# Designing a minibinder for a PPOX class probable F420-dependent enzyme

The target is a PPOX class probable F420-dependent enzyme from Actinomycetes.

Target sequence: MSAPPSRVEAFLSGPQPATLTTLRPDGSPHVVPVRFTWDGPAGRARVLTRAPSRKARNLTFRQGGRAALCQAEGFRWVTLEGVATVSADPERVAEAARRYTERYGSPPPDPLDRVVIEIAVDRVMNLNL

Starting binder: SKIYENVDAEKTIKAAEAADFEGAKKVLLKLTDGWVVALQFYPGAADEINKIYGPILDKLEKIVAEKQ

Structure prediction before any mutation:
């Protein structure tokens, strides 16, 4: 996926949390708000969480699971979709934490079982940007 | 300590009360962001987190509505 237009990049830097959608093993949706970071050059979104969380478990029970992030403000919105992986690799978690700190101005909580959901974004949808 | 254990309701509400409409909206957004982070990183404590954040969010929403 090539980098999205500049107006989409600017919206993704806005202060609102996004909703993250993952699928439970039975196919039903799990939807929760999250802070996230967007890496435009890599086409990757990152969500820090904990390994036993529902969102992480929805993505680890099967390889190749998809996730979607939707950030909305009124009738303006962006959705990022792609294949998601969950990693406990210290270097990947540290990169996510650095990007989170840069984006939000303070470090994320650092529980022992912290993992990063990495979404390789292959589809971007938006309206009213 | 965990981030939801250090929420100062009185200070937060006073800051919103003292601000103009846009400032009060920023206080509400900041607390909403904190609530999302707490749930994101401590999902097993959701009931406790909501007990702390819920009343403050309700009050801030009213303050913002009054300043509109």
């Amino acid at each position: 996926m090539s980098a999205p237009p500049s107006r989409v990049e600017a919206f993704l830097s806005g202060p609102q949390p996004a909703t993250l959608t993952t699928l439970r093993p039975d196919g039903s949706p799990h939807v929760v708000p999250v802070r996230f970071t967007w890496d435009g050059p890599a086409g990757r979104a990152r969500v820090l969480t904990r390994a036993p969380s529902r969102k992480a478990r929805n993505l680890t029970f099967r390889q190749g699971g998809r996730a979607a992030l939707c950030q909305a403000e009124g009738f303006r919105w962006v959705t990022l979709e792609g294949v998601a992986t969950v990693s406990a690799d210290p270097e990947r978690v540290a990169e996510a934490a650095r990007r989170y700190t840069e984006r939000y101005g303070s470090p994320p909580p650092d529980p022992l079982d912290r993992v990063v959901i990495e979404i390789a974004v292959d589809r971007v949808m938006n309206l009213n940007l | 300590s965990k981030i939801y254990e250090n929420v100062d309701a009185e200070k937060t509400i006073k800051a919103a009360e003292a601000a103009d409409f846009e400032g009060a909206k920023k206080v509400l957004l900041k607390l909403t962001d904190g609530w999302v982070v707490a749930l994101q990183f401590y999902p097993g404590a959701a009931d406790e987190i909501n007990k702390i954040y819920g009343p403050i969010l309700d009050k801030l929403e009213k303050i913002v509505a009054e300043k509109q």

All structures and outcomes here are computed, and none has been measured in an experiment.

## 1. Positions 36 and 41

Q: What do p.Val36Ile and p.Phe41Leu do in the binder's second helix?

A: Predicted binding is weaker than for the parent, the best design so far, which here is the starting binder. Both replacements stay hydrophobic, but neither design docks reliably enough for contacts to explain the difference.

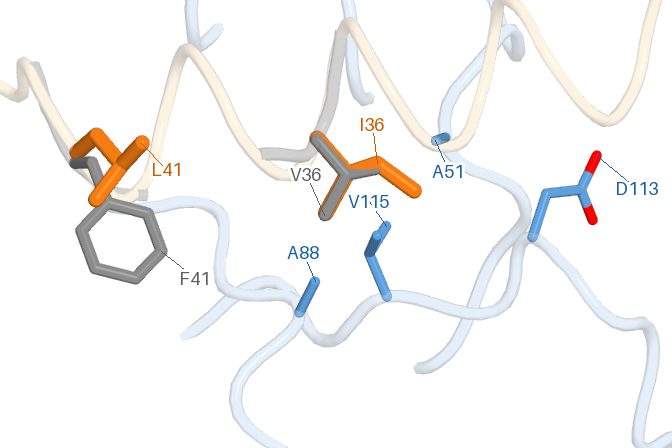
p.Val36Ile and p.Phe41Leu with target Ala51, Ala88 and Val115, the parent overlaid on the candidate's pose; old side chains are gray, new ones orange and target residues blue. Throughout, dashed lines are the polar contacts of just the one model drawn; only those that persist from model to model count as bonds in the text.

## 2. Positions 33, 36, 41 and 42

Q: How does the binder fare with p.Asp33Ser, p.Val36Ala, p.Phe41Ile and p.Tyr42Lys?

A: The set is expected to hurt. It removes an acid and aromatic bulk from helix 2 and the following loop, though an uncertain pose leaves the cause open.

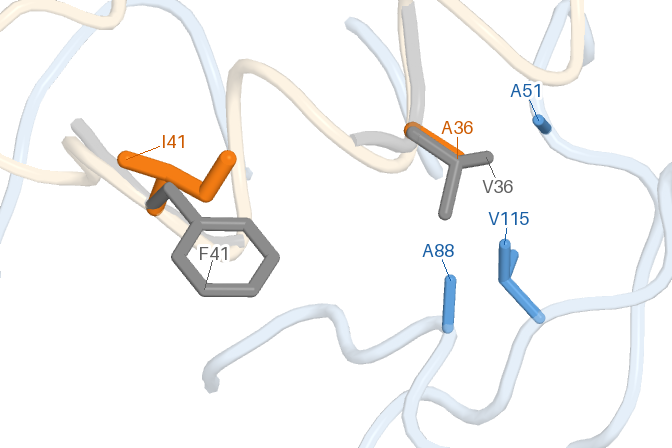
p.Phe41Ile and p.Val36Ala with target Ala51, Ala88 and Val115, parent overlaid.

## 3. Positions 29, 33, 37 and 40

Q: What follows from p.Leu29Arg, p.Asp33Ala, p.Val37Tyr and p.Gln40Asn?

A: Predicted binding is reduced. Helix 2 becomes more positive, and the binder still has no dependable placement on the target.

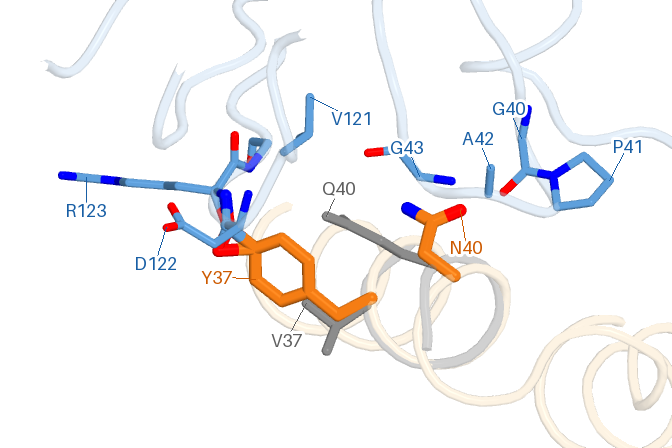
p.Gln40Asn and p.Val37Tyr with target Pro41, Asp122 and Arg123, parent overlaid.

## 4. Positions 40 and 43

Q: What about p.Gln40Asp in helix 2 with p.Pro43Thr in the loop?

A: This pair is predicted to be damaging. A shorter, charged side chain and a freer loop leave the docking unresolved.

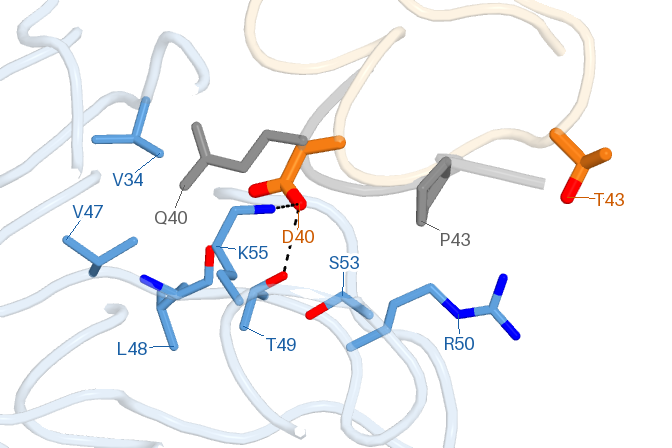
p.Gln40Asp and p.Pro43Thr with target Leu48, Arg50 and Lys55.

## 5. Positions 36, 37 and 41

Q: How do p.Val36Ile, p.Val37Trp and p.Phe41Gln compare with the parent?

A: They are expected to reduce affinity. Helix 2 gains a ring at one position and loses one at another, with no trustworthy contacts to interpret.

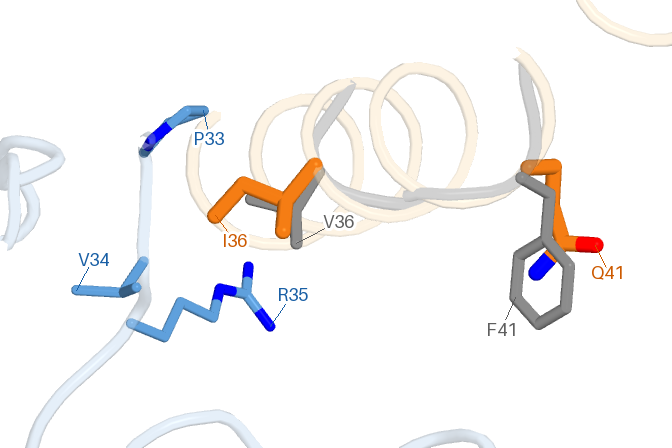
p.Phe41Gln and p.Val36Ile with target Pro33, Val34 and Arg35, parent overlaid.

## 6. Positions 3, 29, 36 and 40

Q: What happens with p.Ile3Leu, p.Leu29Phe, p.Val36Phe and p.Gln40Asn?

A: Predicted binding is weaker. The added aromatic surface on helix 2 comes without a settled binding mode.

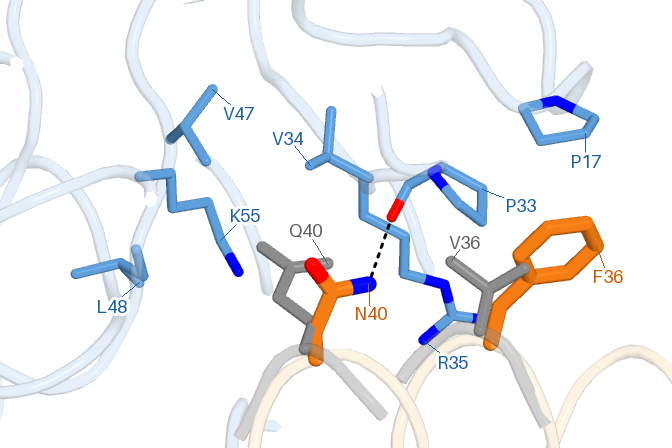
p.Gln40Asn and p.Val36Phe with target Pro17, Pro33 and Arg35.

## 7. Positions 6, 36 and 37

Q: What is the effect of p.Asn6Asp, p.Val36Ile and p.Val37Ser?

A: The combination is expected to hurt. Serine is more polar than the valine it replaces, but the pose is too doubtful to assign a cause.

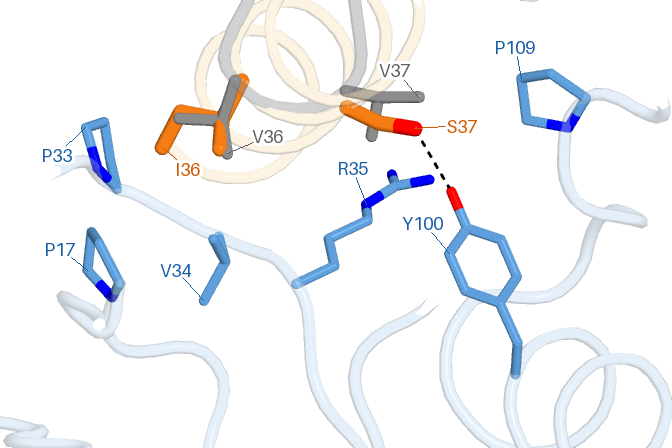
p.Val36Ile and p.Val37Ser with target Pro33, Arg35 and Pro109.

## 8. Positions 41 and 43

Q: What if a proline changes places, through p.Phe41Pro and p.Pro43Leu?

A: Predicted binding is reduced, and the starting binder remains the parent. Proline may disturb the end of helix 2, though the uncertain docking cannot confirm this.

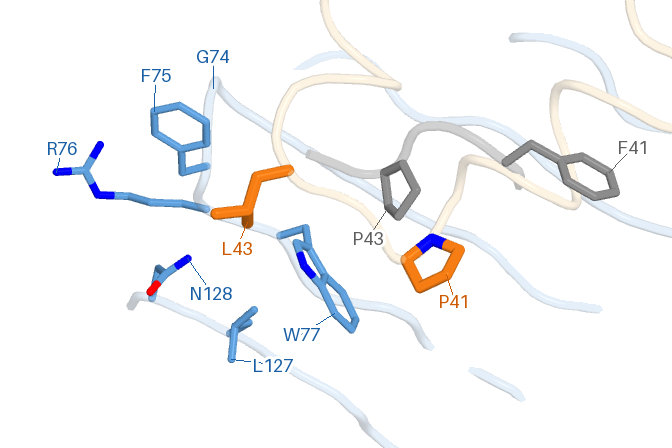
p.Phe41Pro and p.Pro43Leu with target Phe75, Arg76 and Trp77, parent overlaid.

## 9. Positions 43 and 52

Q: How does p.Pro43Asp fare alongside p.Ile52Val?

A: The pair is predicted to be tolerated, with little change, and is not kept. A defined pose does appear. Binder Asp43 rests against target Ser53 and Arg54, hydrogen-bonds to the Arg54 backbone and forms a salt bridge with Arg57. Binder Val52, in helix 3, makes no lasting contact. An acid looks suited to this basic patch, yet the contacts bring no net gain here.

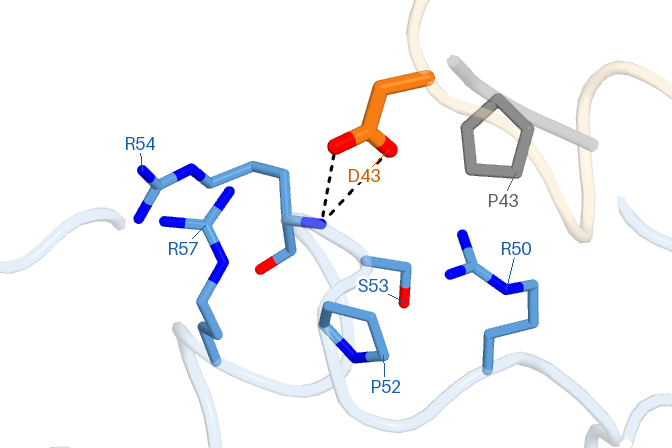
p.Pro43Asp with target Ser53, Arg54 and Arg57.

## 10. Positions 37, 40 and 41

Q: What do p.Val37Ile, p.Gln40Asn and p.Phe41Tyr do?

A: They are predicted to be damaging relative to the starting binder. All are conservative replacements in helix 2, and neither design offers a reliable pose to explain the result.

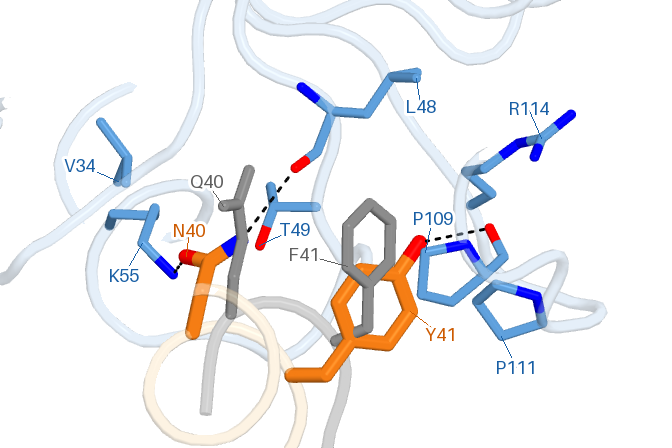
p.Phe41Tyr and p.Gln40Asn with target Leu48, Pro109 and Arg114.

## 11. Positions 23, 36 and 43

Q: What comes of combining p.Gly23Glu, p.Val36Ile and p.Pro43Asp?

A: Predicted binding is far stronger, and this candidate becomes the parent. Where the starting pose was uncertain, binder Ile36 now lies against target Pro17 and Pro33, a good nonpolar match. Binder Asp43 touches target Ser53 and hydrogen-bonds to the backbone of Arg54. Binder Glu23 has no persistent contact, but may steady helix 2, since glutamate favors helices more than glycine does.

Both Ile36 and Asp43 appeared earlier in other combinations without a gain, so no single replacement can take the credit.

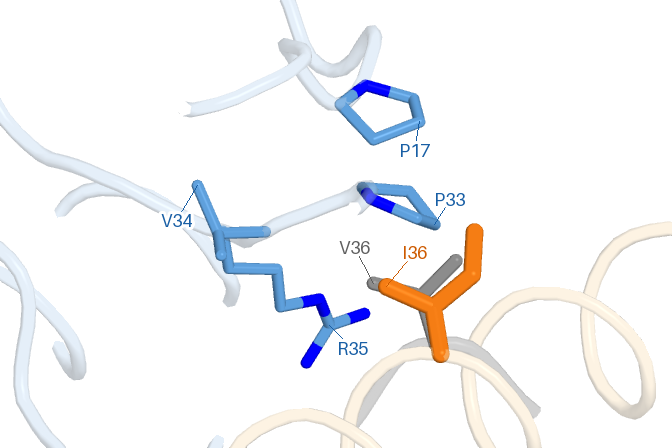
p.Val36Ile with target Pro17, Pro33 and Arg35.

## 12. Positions 12, 37 and 42

Q: How does this parent respond to p.Thr12Ile, p.Val37Thr and p.Tyr42Asp?

A: Affinity is expected to fall sharply, so the parent stays. Binder Val37 touched target Arg35 and Pro109, whereas the more polar threonine keeps only Pro109. Binder Asp42 trades tyrosine's packing against target Arg50 for a salt bridge with it. Position 12, in helix 1, stays out of contact.

Binder Phe41 also loses its backbone hydrogen bond to target Arg50, and Ile36 leaves target Pro17. Binder Asp43 gains contacts with target Arg54 and Lys55, including a salt bridge to the lysine, but the new charge pairs apparently cannot offset the losses.

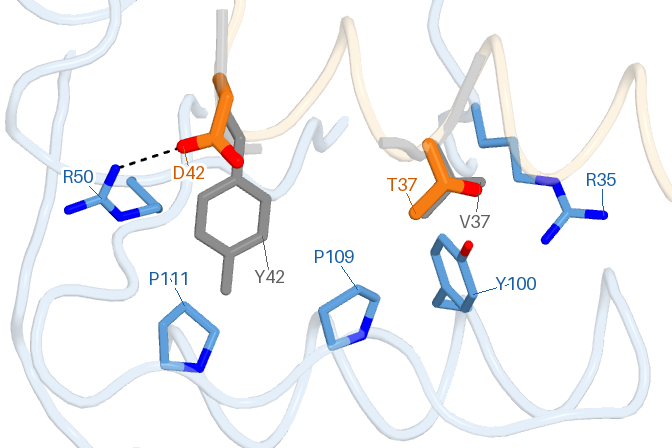
p.Val37Thr and p.Tyr42Asp with target Arg35, Arg50 and Pro109.

## 13. Positions 29 and 44

Q: What do p.Leu29Gln and p.Gly44Glu change?

A: They are expected to enhance affinity, and both pass into the new parent. Binder Gly44 had no stable contact, while Glu44 reaches from the loop to form a salt bridge with target Arg50. This time the arginine gains an acidic partner with binder Tyr42 still present, which plausibly helps. Position 29 is off the interface before and after, though its share cannot be separated.

Elsewhere, binder Leu39 gains packing with target Pro33 and a backbone hydrogen bond to Lys55. Binder Asp43 reaches target His30, and binder Ile3 leaves target Pro109.

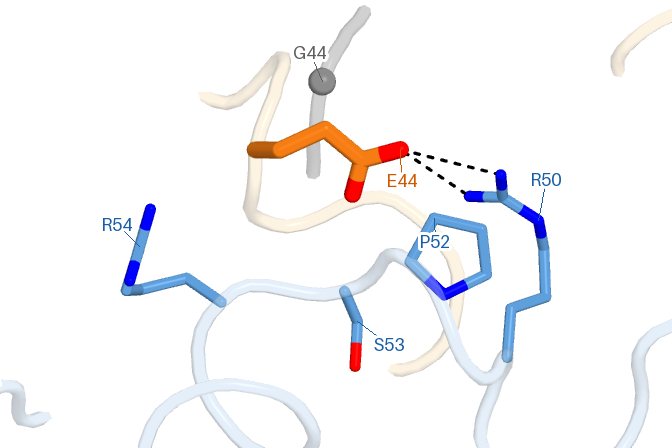
p.Gly44Glu with target Arg50, Pro52 and Ser53.

## 14. Positions 21, 35, 39 and 58

Q: What is the result of p.Phe21Tyr, p.Trp35Tyr, p.Leu39Ile and p.Asp58Ser?

A: Predicted binding is improved, and all four are carried forward. Only position 39, in helix 2, consistently meets the target. Isoleucine keeps leucine's contacts with target Pro33 and Lys55 and adds Val32, so its branched shape may fit this nonpolar strand surface better. The other replacements could contribute through the binder's fold. The gain comes even though binder Ile36 loses target Pro17.

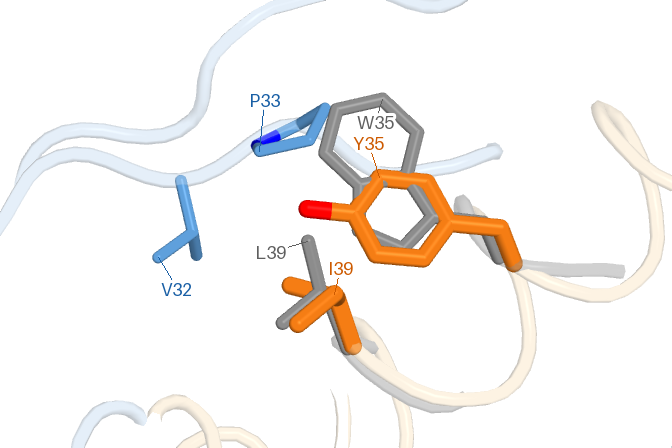
p.Leu39Ile and p.Trp35Tyr with target Val32 and Pro33.

## 15. Positions 37, 40, 41 and 42

Q: How do p.Val37Leu, p.Gln40Asn, p.Phe41Asn and p.Tyr42Phe play out?

A: They are predicted to be damaging and are dropped. The likeliest cause is binder position 41, where phenylalanine nestled among target Leu48, Thr49, Arg50, Pro109, Pro111 and Arg114. The small, polar asparagine keeps only the Arg50 contacts.

Binder Asn40 preserves glutamine's hydrogen bonds but no longer packs against target Arg35. Binder Leu37 and Phe42 keep their predecessors' partners. New contacts from binder Ile36 to target Pro17 and from binder Asp43 to target Val32 evidently do not compensate.

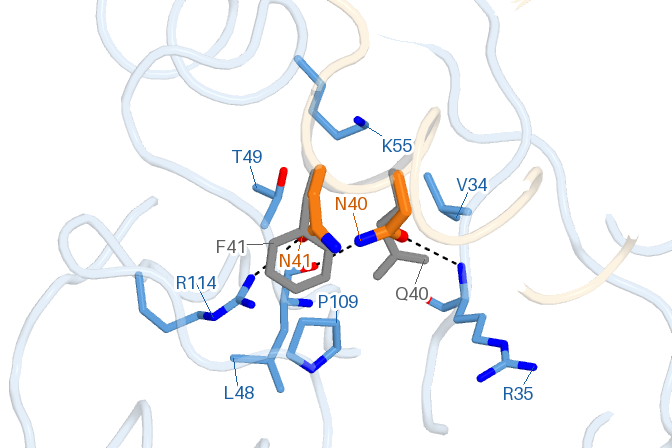
p.Gln40Asn and p.Phe41Asn with target Arg35, Leu48, Pro109 and Arg114.

## 16. Positions 40, 41, 42 and 44

Q: What happens with p.Gln40Leu, p.Phe41Gln, p.Tyr42Asp and p.Glu44Asp?

A: Predicted binding is far weaker, and the parent is retained. The candidate no longer docks convincingly. Leucine cannot make the side-chain hydrogen bonds that binder Gln40 formed with the backbone of target Arg35 and Leu48. The rings at binder positions 41 and 42 are gone, and the acid that paired with target Arg50 is shorter. Any of these could contribute.

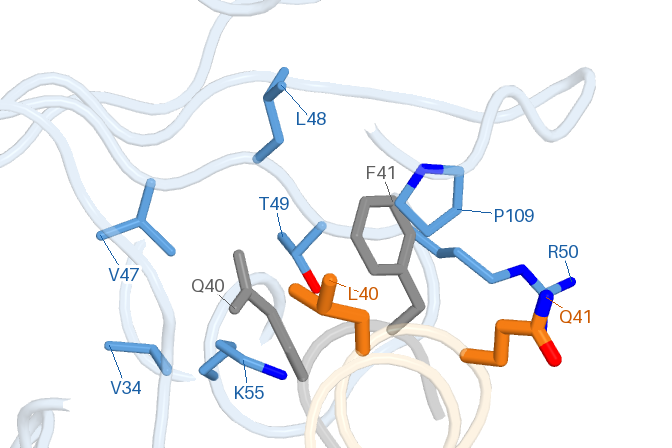
p.Gln40Leu and p.Phe41Gln with target Val34, Leu48, Arg50 and Pro109.

## What the target wants

The best design is candidate 14, which also carries the replacements from candidates 11 and 13. Its predicted binding is far stronger than the starting binder's, and its interface is modelled with confidence.

Final binder: SKIYENVDAEKTIKAAEAADYEEAKKVLQKLTDGYIVAIQFYDEAADEINKIYGPILSKLEKIVAEKQ

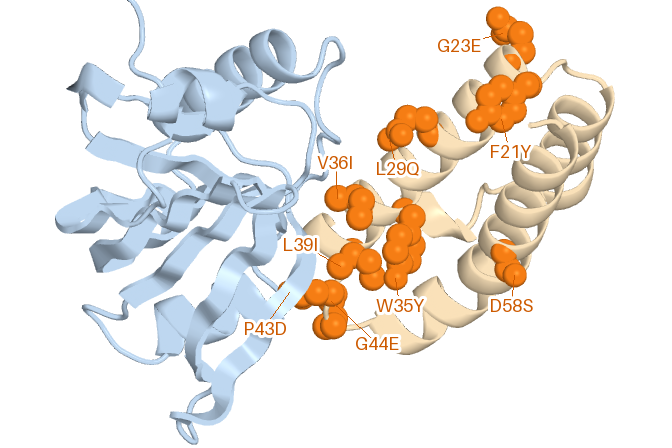
The final complex, with the target pale blue, the binder pale orange and side chains that differ from the start as orange spheres.

The predictions favor an interface built on the binder's second helix and the following loop, centered on Gln40 and Phe41. Position 40 suits an amide that can hydrogen-bond to the backbone of target Arg35 and Leu48, while its own backbone engages Thr49 and Lys55. Position 41 suits a nonpolar ring between the target's Leu48–Arg50 strand and Pro109, Pro111 and Arg114.

Around that center, the models favor branched hydrophobic side chains: binder Ile36 on target Pro33, Ile39 on Val32 and Pro33, and Val37 on Arg35 and Pro109. Acids complement the target's basic residues, with binder Asp33 pairing with Arg35, Asp43 with Lys55, and Glu44 with Arg50, against which binder Tyr42 also rests.

The predictions argue against polar replacements at binder positions 37 and 41, shortening Gln40 or removing its amide, and giving up the ring at 42 for a charge. These cautions are inferences from combined replacements, but they point the same way: keep the packed center and add complementary charges around it.